Side-chain changes in a minibinder for a DUF4911 domain-containing protein

The target is a DUF4911 domain-containing protein, with the sequence: MGIEGRMDLRDVTVRLWVPRSQVALLVAMVESYESLGVVRIVDAKKALAEIYASPSFLGLLLDLLQDLSREGISVNVLEISR

The starting binder is: PKFTERDIRVAERVVELVKEDEDLKKLLSEEDIRLLKRLSARAASLGEIRPEKIVRKLKEYFERYFGQ

Structure prediction before any mutation:
């Protein structure tokens, strides 16, 4: 899913805050699924990230983020846009 | 909502791989490793996931950011 350019770009962007100390765990969990999403660190100093996902996997992505939050990853979803 | 044997095996394998890696072992506290174990079990319960990929993605992130 990391093909740059014109192919297979995700329609849905999830913007979120995550503490800098927990970004590694967030990336590892999200990107370990074959097609769930790709994480981009928008501003490493501010711990702002975006996750690009297809609409069909958005529900699973949000379920994962909720589970991560319940276990102690301080994810704060700011915006979901198409 | 309890973990299956498969979920537990995934989480245990992730911990084993982290403890075998000298760099990750130094970068993660015991608390971090316990959290990673719980997260890995949750992730396995949600869908197909490989412990080796979890560890690889974790290493890739640290190399990118801690190498500076």
């Amino acid at each position: 899913m990391g093909i740059e350019g014109r192919m297979d770009l995700r329609d849905v962007t999830v913007r979120l805050w995550v503490p800098r100390s927990q970004v590694a765990l967030l990336v590892a969990m999200v990107e370990s699924y074959e097609s769930l999403g790709v994480v981009r660190i928008v501003d490493a100093k501010k711990a702002l990230a975006e996750i690009y996902a297809s609409p069909s996997f958005l529900g699973l992505l949000l379920d994962l983020l909720q589970d991560l939050s319940r276990e102690g990853i301080s994810v704060n979803v700011l915006e979901i846009s198409r | 909502p309890k973990f299956t044997e498969r979920d537990i095996r995934v989480a245990e394998r992730v911990v084993e791989l982290v403890k075998e890696d000298e760099d990750l072992k130094k970068l993660l506290s015991e608390e971090d490793i316990r959290l990673l174990k719980r997260l890995s079990a949750r992730a396995a319960s949600l869908g197909e996931i490989r412990p080796e990929k979890i560890v690889r993605k974790l290493k890739e992130y640290f190399e990118r950011y801690f190498g500076q």

All structures and binding changes described here are computational predictions, not experimental observations.

With Lys53→Arg in place, predicted binding is stronger than for the starting design. Both side chains lie in the binder's fourth helix and rest against target Ser32, so the contacts do not explain the gain. This variant becomes the parent, the best design so far and the basis for further changes.

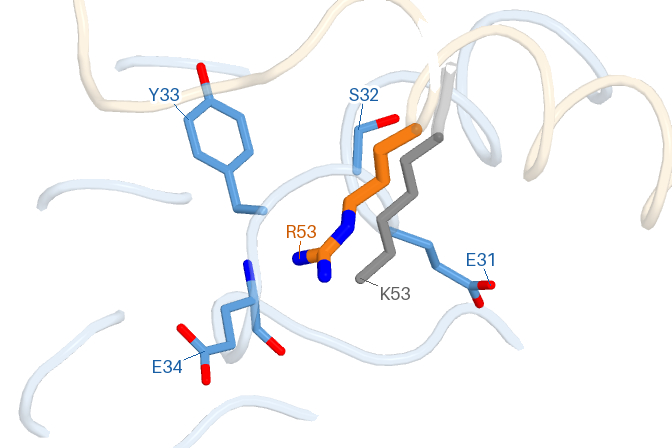
Lys53→Arg near target Glu31, Ser32, Tyr33 and Glu34, with the old side chain gray, the new one orange and the target's residues blue. The close-ups each come from a single predicted structure, whose polar contacts are dashed; the text counts only contacts that most of the models share.

The Lys25→Arg + Ala43→Val + Leu46→Lys + Ile49→Val variant is predicted to engage the target more strongly than the parent does. In the third helix, Leu46 only packs against target Leu64, whereas lysine keeps that contact and adds salt bridges to Asp63 and Asp67. Its hydrocarbon stem and charged tip suit a hydrophobic spot bordered by acids. Val43 retains alanine's contacts with target Tyr33, including a backbone hydrogen bond, and also reaches Met29. In the following loop, Val49 keeps Tyr33 but gives up Ser32, while binder position 25 has no lasting contact in either form. No single change can take the credit, and all four pass into the new parent.

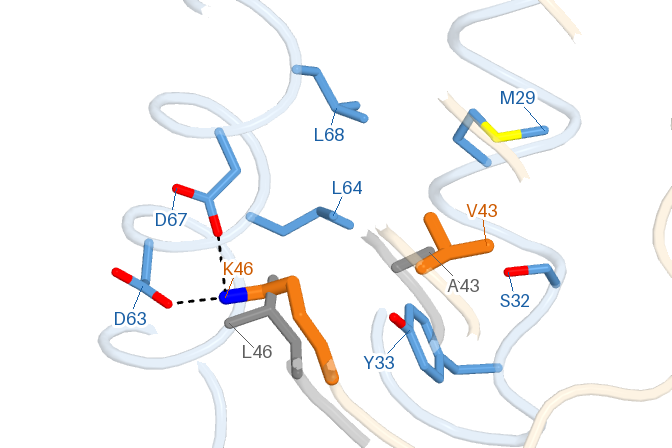
Leu46→Lys and Ala43→Val among target Met29, Tyr33, Asp63, Leu64 and Asp67.

If Leu39→Gln is adopted, the parent is expected to remain by far the better binder. Leu39, in the third helix, lies against target Leu25, Met29, Leu68, Glu71 and Ile73. Glutamine loses Leu25 but hydrogen-bonds to the backbone of Leu68 and Glu71. Those bonds probably cannot repay the cost of placing a polar amide in so hydrophobic a site.

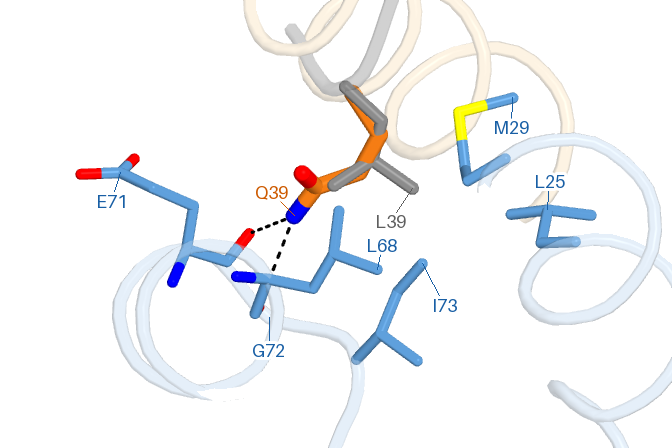
Leu39→Gln with target Leu25, Met29, Leu68, Glu71 and Ile73.

With Arg38→Asn + Lys46→Met + Arg53→Ala + Arg64→Val in place, predicted binding is far weaker than for the parent. The variant cannot be placed reliably on the target, so only the old contacts offer clues. Arg38 pairs with target Glu71, Lys46 pairs with Asp63 and Asp67, and Arg53 in the current parent hydrogen-bonds to the backbone of Glu31 and Ser32. Binder Arg64 has no stable partner. Neutral replacements cannot form the salt bridges, which may account for the loss.

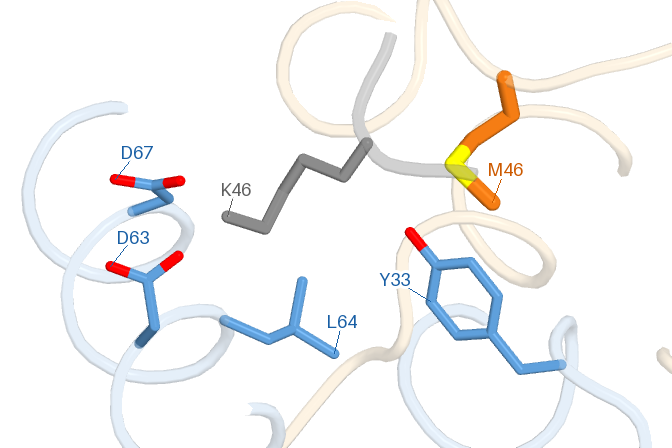
Lys46→Met near target Asp63, Leu64 and Asp67, with the variant overlaid on the parent's pose.

The Gly47→Glu variant is predicted to engage the target far less strongly than the parent does. Gly47, in the loop after the third helix, only grazes target Tyr33. Glutamate packs against that ring, and binder Arg53 gains a salt bridge to target Glu34, although binder Tyr61 loses target Ile41. These contacts do not explain so large a fall. The loop may need a backbone shape that glycine adopts most easily.

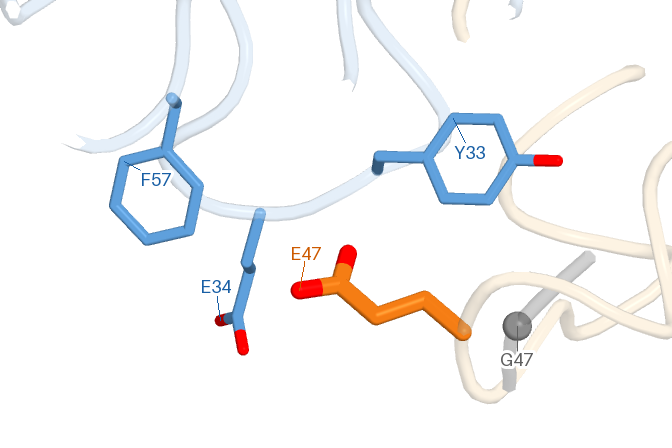
Gly47→Glu beside target Tyr33, Glu34 and Phe57.

If Leu35→Ile + Arg42→Lys + Leu58→Arg + Arg64→Ile is adopted, the parent is expected to stay the better binder. The binder shifts on the target. Its residue 35 trades target Leu25 for Glu71, and Lys42 pairs with Asp67 where arginine pairs with Glu71. Leu58, in the fourth helix, covers target Ala24, Leu25 and Ala28, but arginine there holds none of them. Position 64 stays out of contact. Binder Leu36 and Leu39 also leave target Leu25, suggesting a loss of hydrophobic packing that new contacts from binder Val14 and Leu24 do not offset.

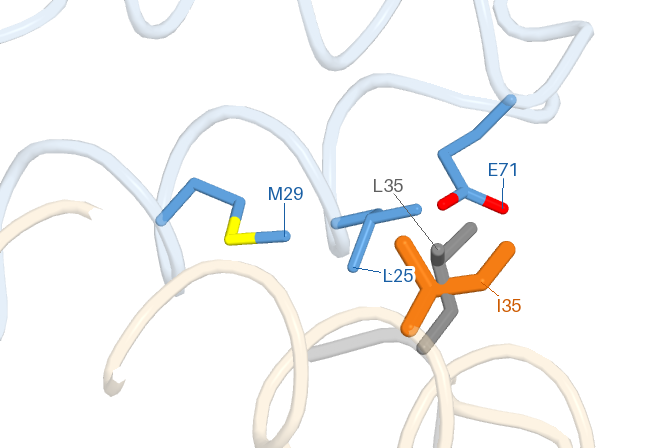
Leu35→Ile near target Leu25, Met29 and Glu71, with the parent overlaid on the new pose.

With Tyr61→Phe in place, predicted binding is about the same as for the parent. Either ring, projecting from the fourth helix, covers target Val23, Ala24 and Val27, and only the contact with Ile41 is lost. The hydroxyl therefore seems dispensable on this nonpolar surface. The parent keeps its tyrosine.

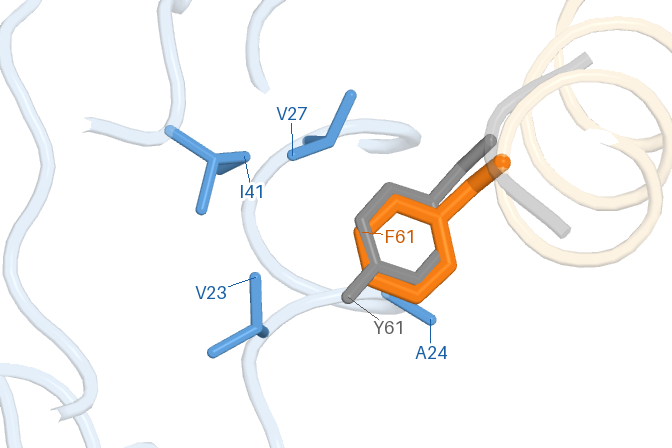
Tyr61→Phe against target Val23, Ala24, Val27 and Ile41.

The Ala41→Ile + Arg42→Ala + Lys59→Arg + Arg64→Glu variant is predicted to engage the target less strongly than the parent does. Binder positions 41, 59 and 64 make no persistent target contact before or after. Arg42, in the third helix, lies along target Asp67 and forms a salt bridge with Glu71, which alanine scarcely reaches. That loss is the likeliest cause, though this variant does not isolate it.

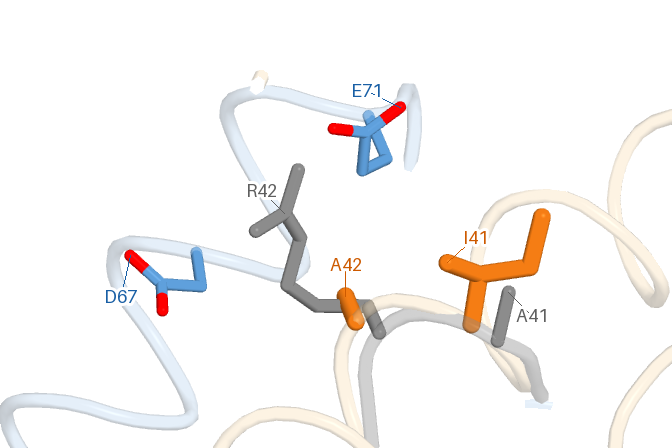
Arg42→Ala and Ala41→Ile, shown with target Asp67 and Glu71.

If Arg38→Lys + Arg42→Gln + Gly47→Asp + Arg53→Lys is adopted, the parent is expected to remain much the better binder. No dependable bound arrangement emerges. Both arginines that pair with target Glu71 are replaced, the loop loses its glycine, and position 53 reverts to the lysine that arginine has already improved upon. Any of these could contribute.

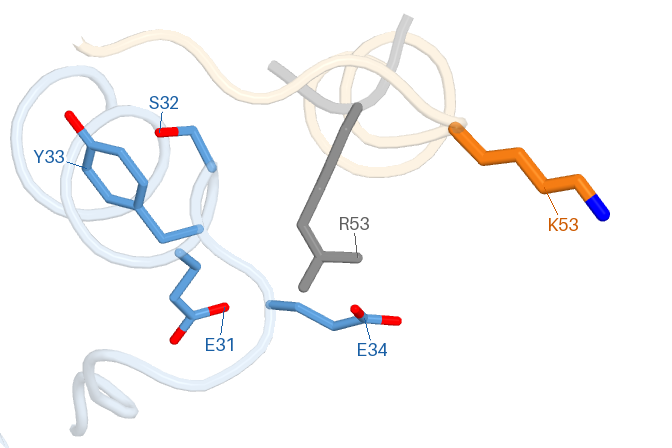
Arg53→Lys near target Glu31, Ser32, Tyr33 and Glu34, with the variant overlaid on the parent's pose.

With Lys46→Gln + Val49→Thr + Ile54→Arg + Tyr61→Ile in place, predicted binding is far weaker than for the parent, and the binder's placement is uncertain. Glutamine lacks the charge that pairs with target Asp63 and Asp67. Threonine and arginine bring polar groups to where Val49 meets target Tyr33 and Ile54 meets Ser32, while isoleucine removes the ring over Val23, Ala24, Val27 and Ile41. Their separate effects cannot be told apart.

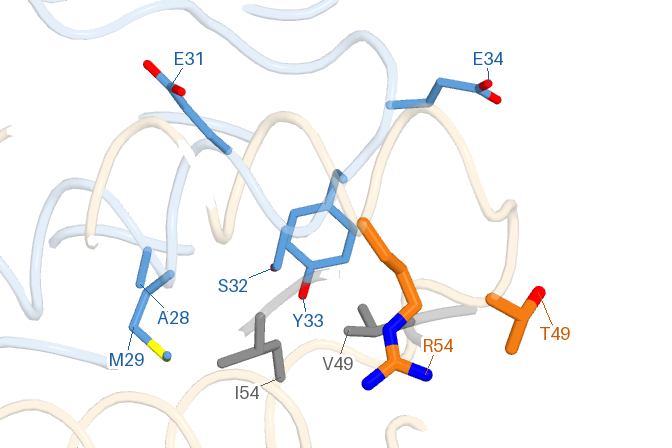
Ile54→Arg and Val49→Thr near target Met29, Ser32 and Tyr33, with the variant overlaid on the parent's pose.

The Arg64→His variant is predicted to engage the target about as strongly as the parent does. Neither side chain, near the end of the fourth helix, keeps hold of the target, so this position appears to matter little. Arginine is retained.

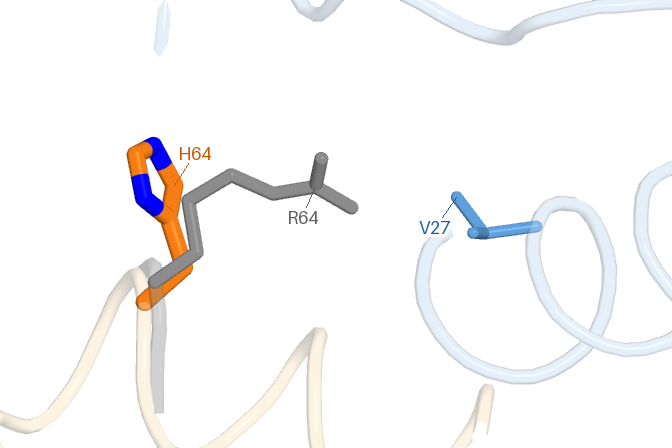
Arg64→His, shown with target Val27.

If Arg42→Asn is adopted, the parent is expected to stay the better binder. Asparagine still touches target Asp67 but, being short and neutral, loses both the packing and the salt bridge with Glu71. Made alone, this change supports the inference that arginine's reach and charge matter here.

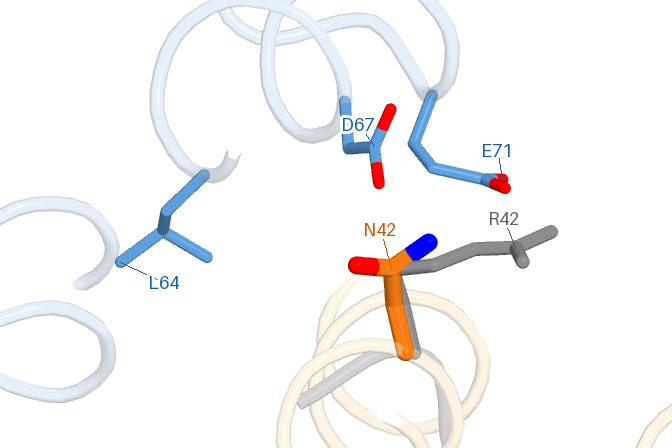
Arg42→Asn with target Leu64, Asp67 and Glu71.

With Asp32→Gln + Arg38→His + Lys57→Tyr + Leu58→Phe in place, predicted binding is far weaker than for the parent. The model finds no convincing fit. Binder Asp32 only brushes target Leu25, but Arg38 and Lys57 form salt bridges to target Glu71 and Glu31, which histidine and tyrosine are ill suited to replace. Phenylalanine may also crowd the site that Leu58 occupies against target Ala24, Leu25 and Ala28.

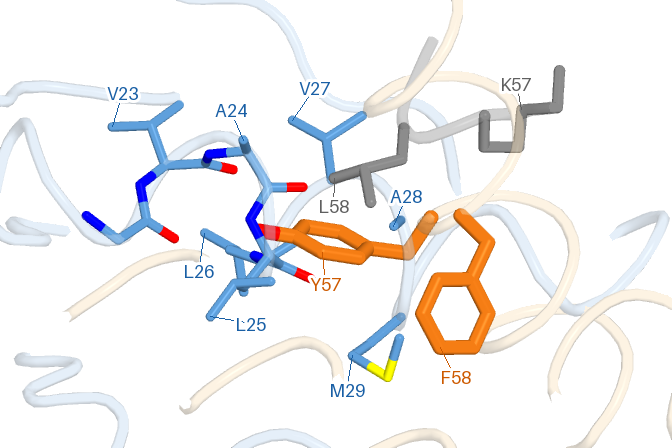
Lys57→Tyr and Leu58→Phe near target Ala24, Leu25 and Ala28, with the variant overlaid on the parent's pose.

The Val49→Leu variant is predicted to engage the target far less strongly than the parent does. Valine packs on target Tyr33, whereas leucine leaves the ring and makes only glancing contact with Ser32. Binder Lys46 also loses target Leu64. Size alone is an unlikely cause, since the original isoleucine also reaches Tyr33. The loop may instead favor a nonpolar side chain that branches close to the backbone.

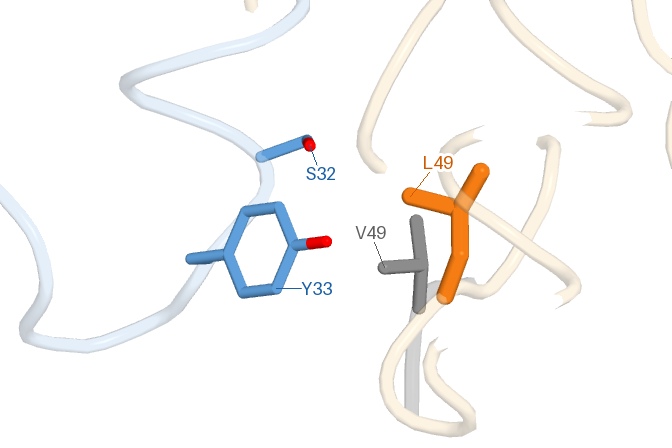
Val49→Leu beside target Ser32 and Tyr33.

If Leu35→Asn + Arg42→Tyr + Gly47→Ala + Lys57→Glu is adopted, the parent is expected to remain by far the better binder. The modelled complex is too uncertain to supply new contacts. Asparagine replaces a nonpolar partner of target Leu25, tyrosine cannot form the salt bridge to Glu71, and the loop again loses glycine. Glutamate at binder position 57 would also face target Glu31, plausibly turning attraction into repulsion.

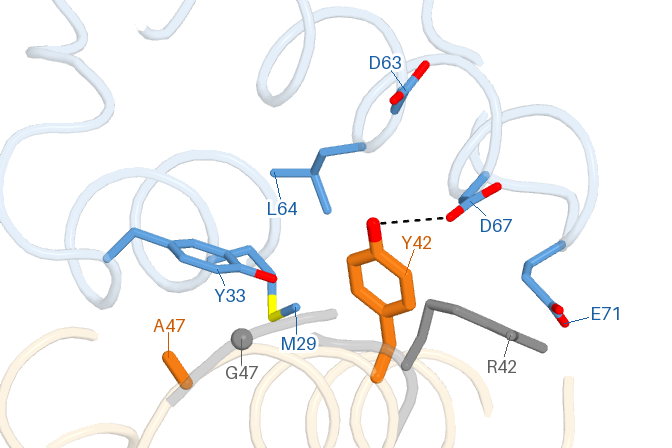
Arg42→Tyr and Gly47→Ala near target Tyr33, Asp67 and Glu71.

With Leu39→Trp + Val43→Leu + Lys57→Met + Leu58→Phe in place, predicted binding is far weaker than for the parent, with no trustworthy placement on the target. Positions 39, 43 and 58 all grow where the parent already packs against target Leu25, Ala28, Met29 and Tyr33, so crowding is a possible cause. Methionine also forfeits the salt bridge to target Glu31.

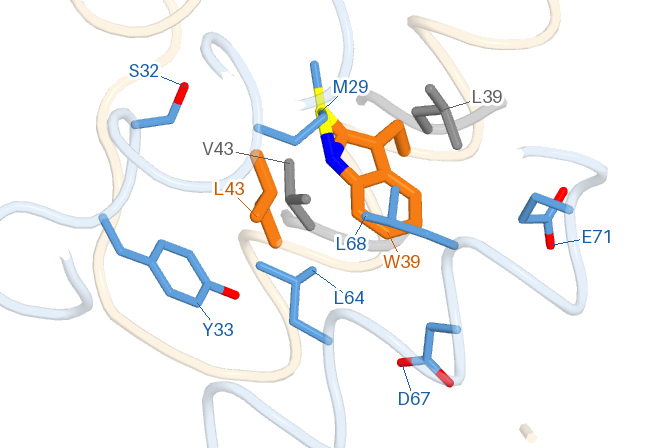
Leu39→Trp and Val43→Leu among target Met29, Tyr33, Leu68 and Glu71.

The Leu39→Met + Arg42→Phe + Lys46→Asp + Arg53→Glu variant is predicted to engage the target far less strongly than the parent does. Its position on the target is unresolved. Methionine keeps position 39 hydrophobic, but phenylalanine removes a charged partner of target Glu71. The new acids at 46 and 53 would lie near target Asp63, Asp67 and Glu31, which makes repulsion a reasonable explanation.

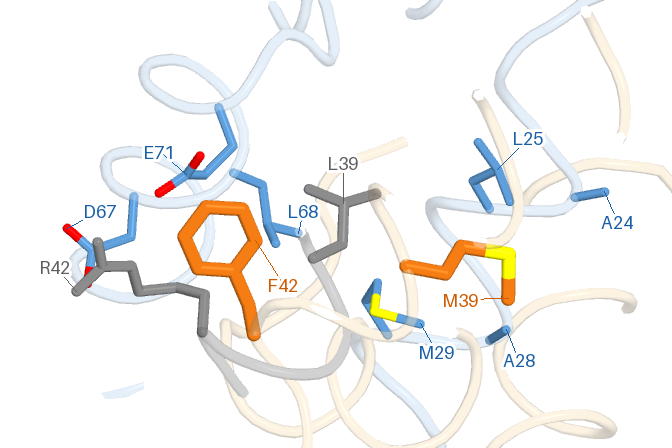
Leu39→Met and Arg42→Phe near target Leu25, Met29, Asp67 and Glu71, with the variant overlaid on the parent's pose.

The best design overall carries Lys25→Arg + Ala43→Val + Leu46→Lys + Ile49→Val + Lys53→Arg. It is predicted to bind far better than the starting design, and its interface is modelled with confidence.

Its sequence is: PKFTERDIRVAERVVELVKEDEDLRKLLSEEDIRLLKRLSARVASKGEVRPERIVRKLKEYFERYFGQ

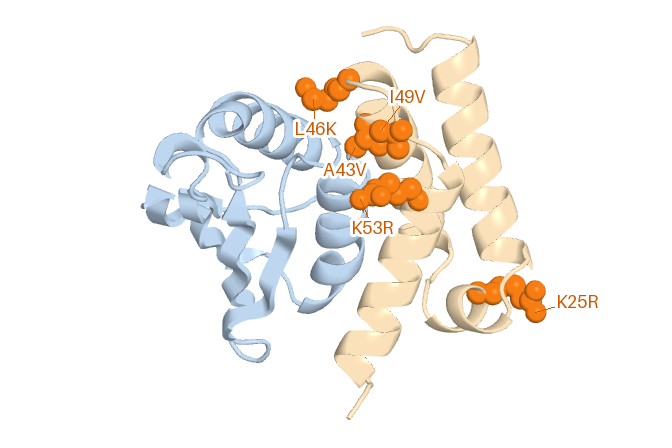
The whole final complex, with the target pale blue, the binder pale orange and the side chains that differ from the start as orange spheres.

The predictions favor a binder whose third and fourth helices cover the target's hydrophobic surface with well-fitting nonpolar side chains. Leu39 is central, sitting among target Leu25, Met29, Leu68 and Ile73. Binder Leu35, Leu36, Val43, Ile54, Leu58 and Phe62 extend the packing, and either tyrosine or phenylalanine serves at 61. The connecting loop does best with glycine at 47 and with a residue such as valine at 49, against target Tyr33.

Around this core, the predictions favor long, positively charged side chains: Arg38 and Arg42 for target Glu71, Lys46 for Asp63 and Asp67, Lys57 for Glu31, and Arg53 beside Ser32. Single changes support the arginines at 42 and 53, while the case for the others rests on contacts and combined changes. The changes to avoid are a polar residue at 39, glutamate at 47, leucine at 49 and a short neutral residue at 42. Less certainly, the predictions also disfavor extra bulk in the packed core and acids facing the target's own.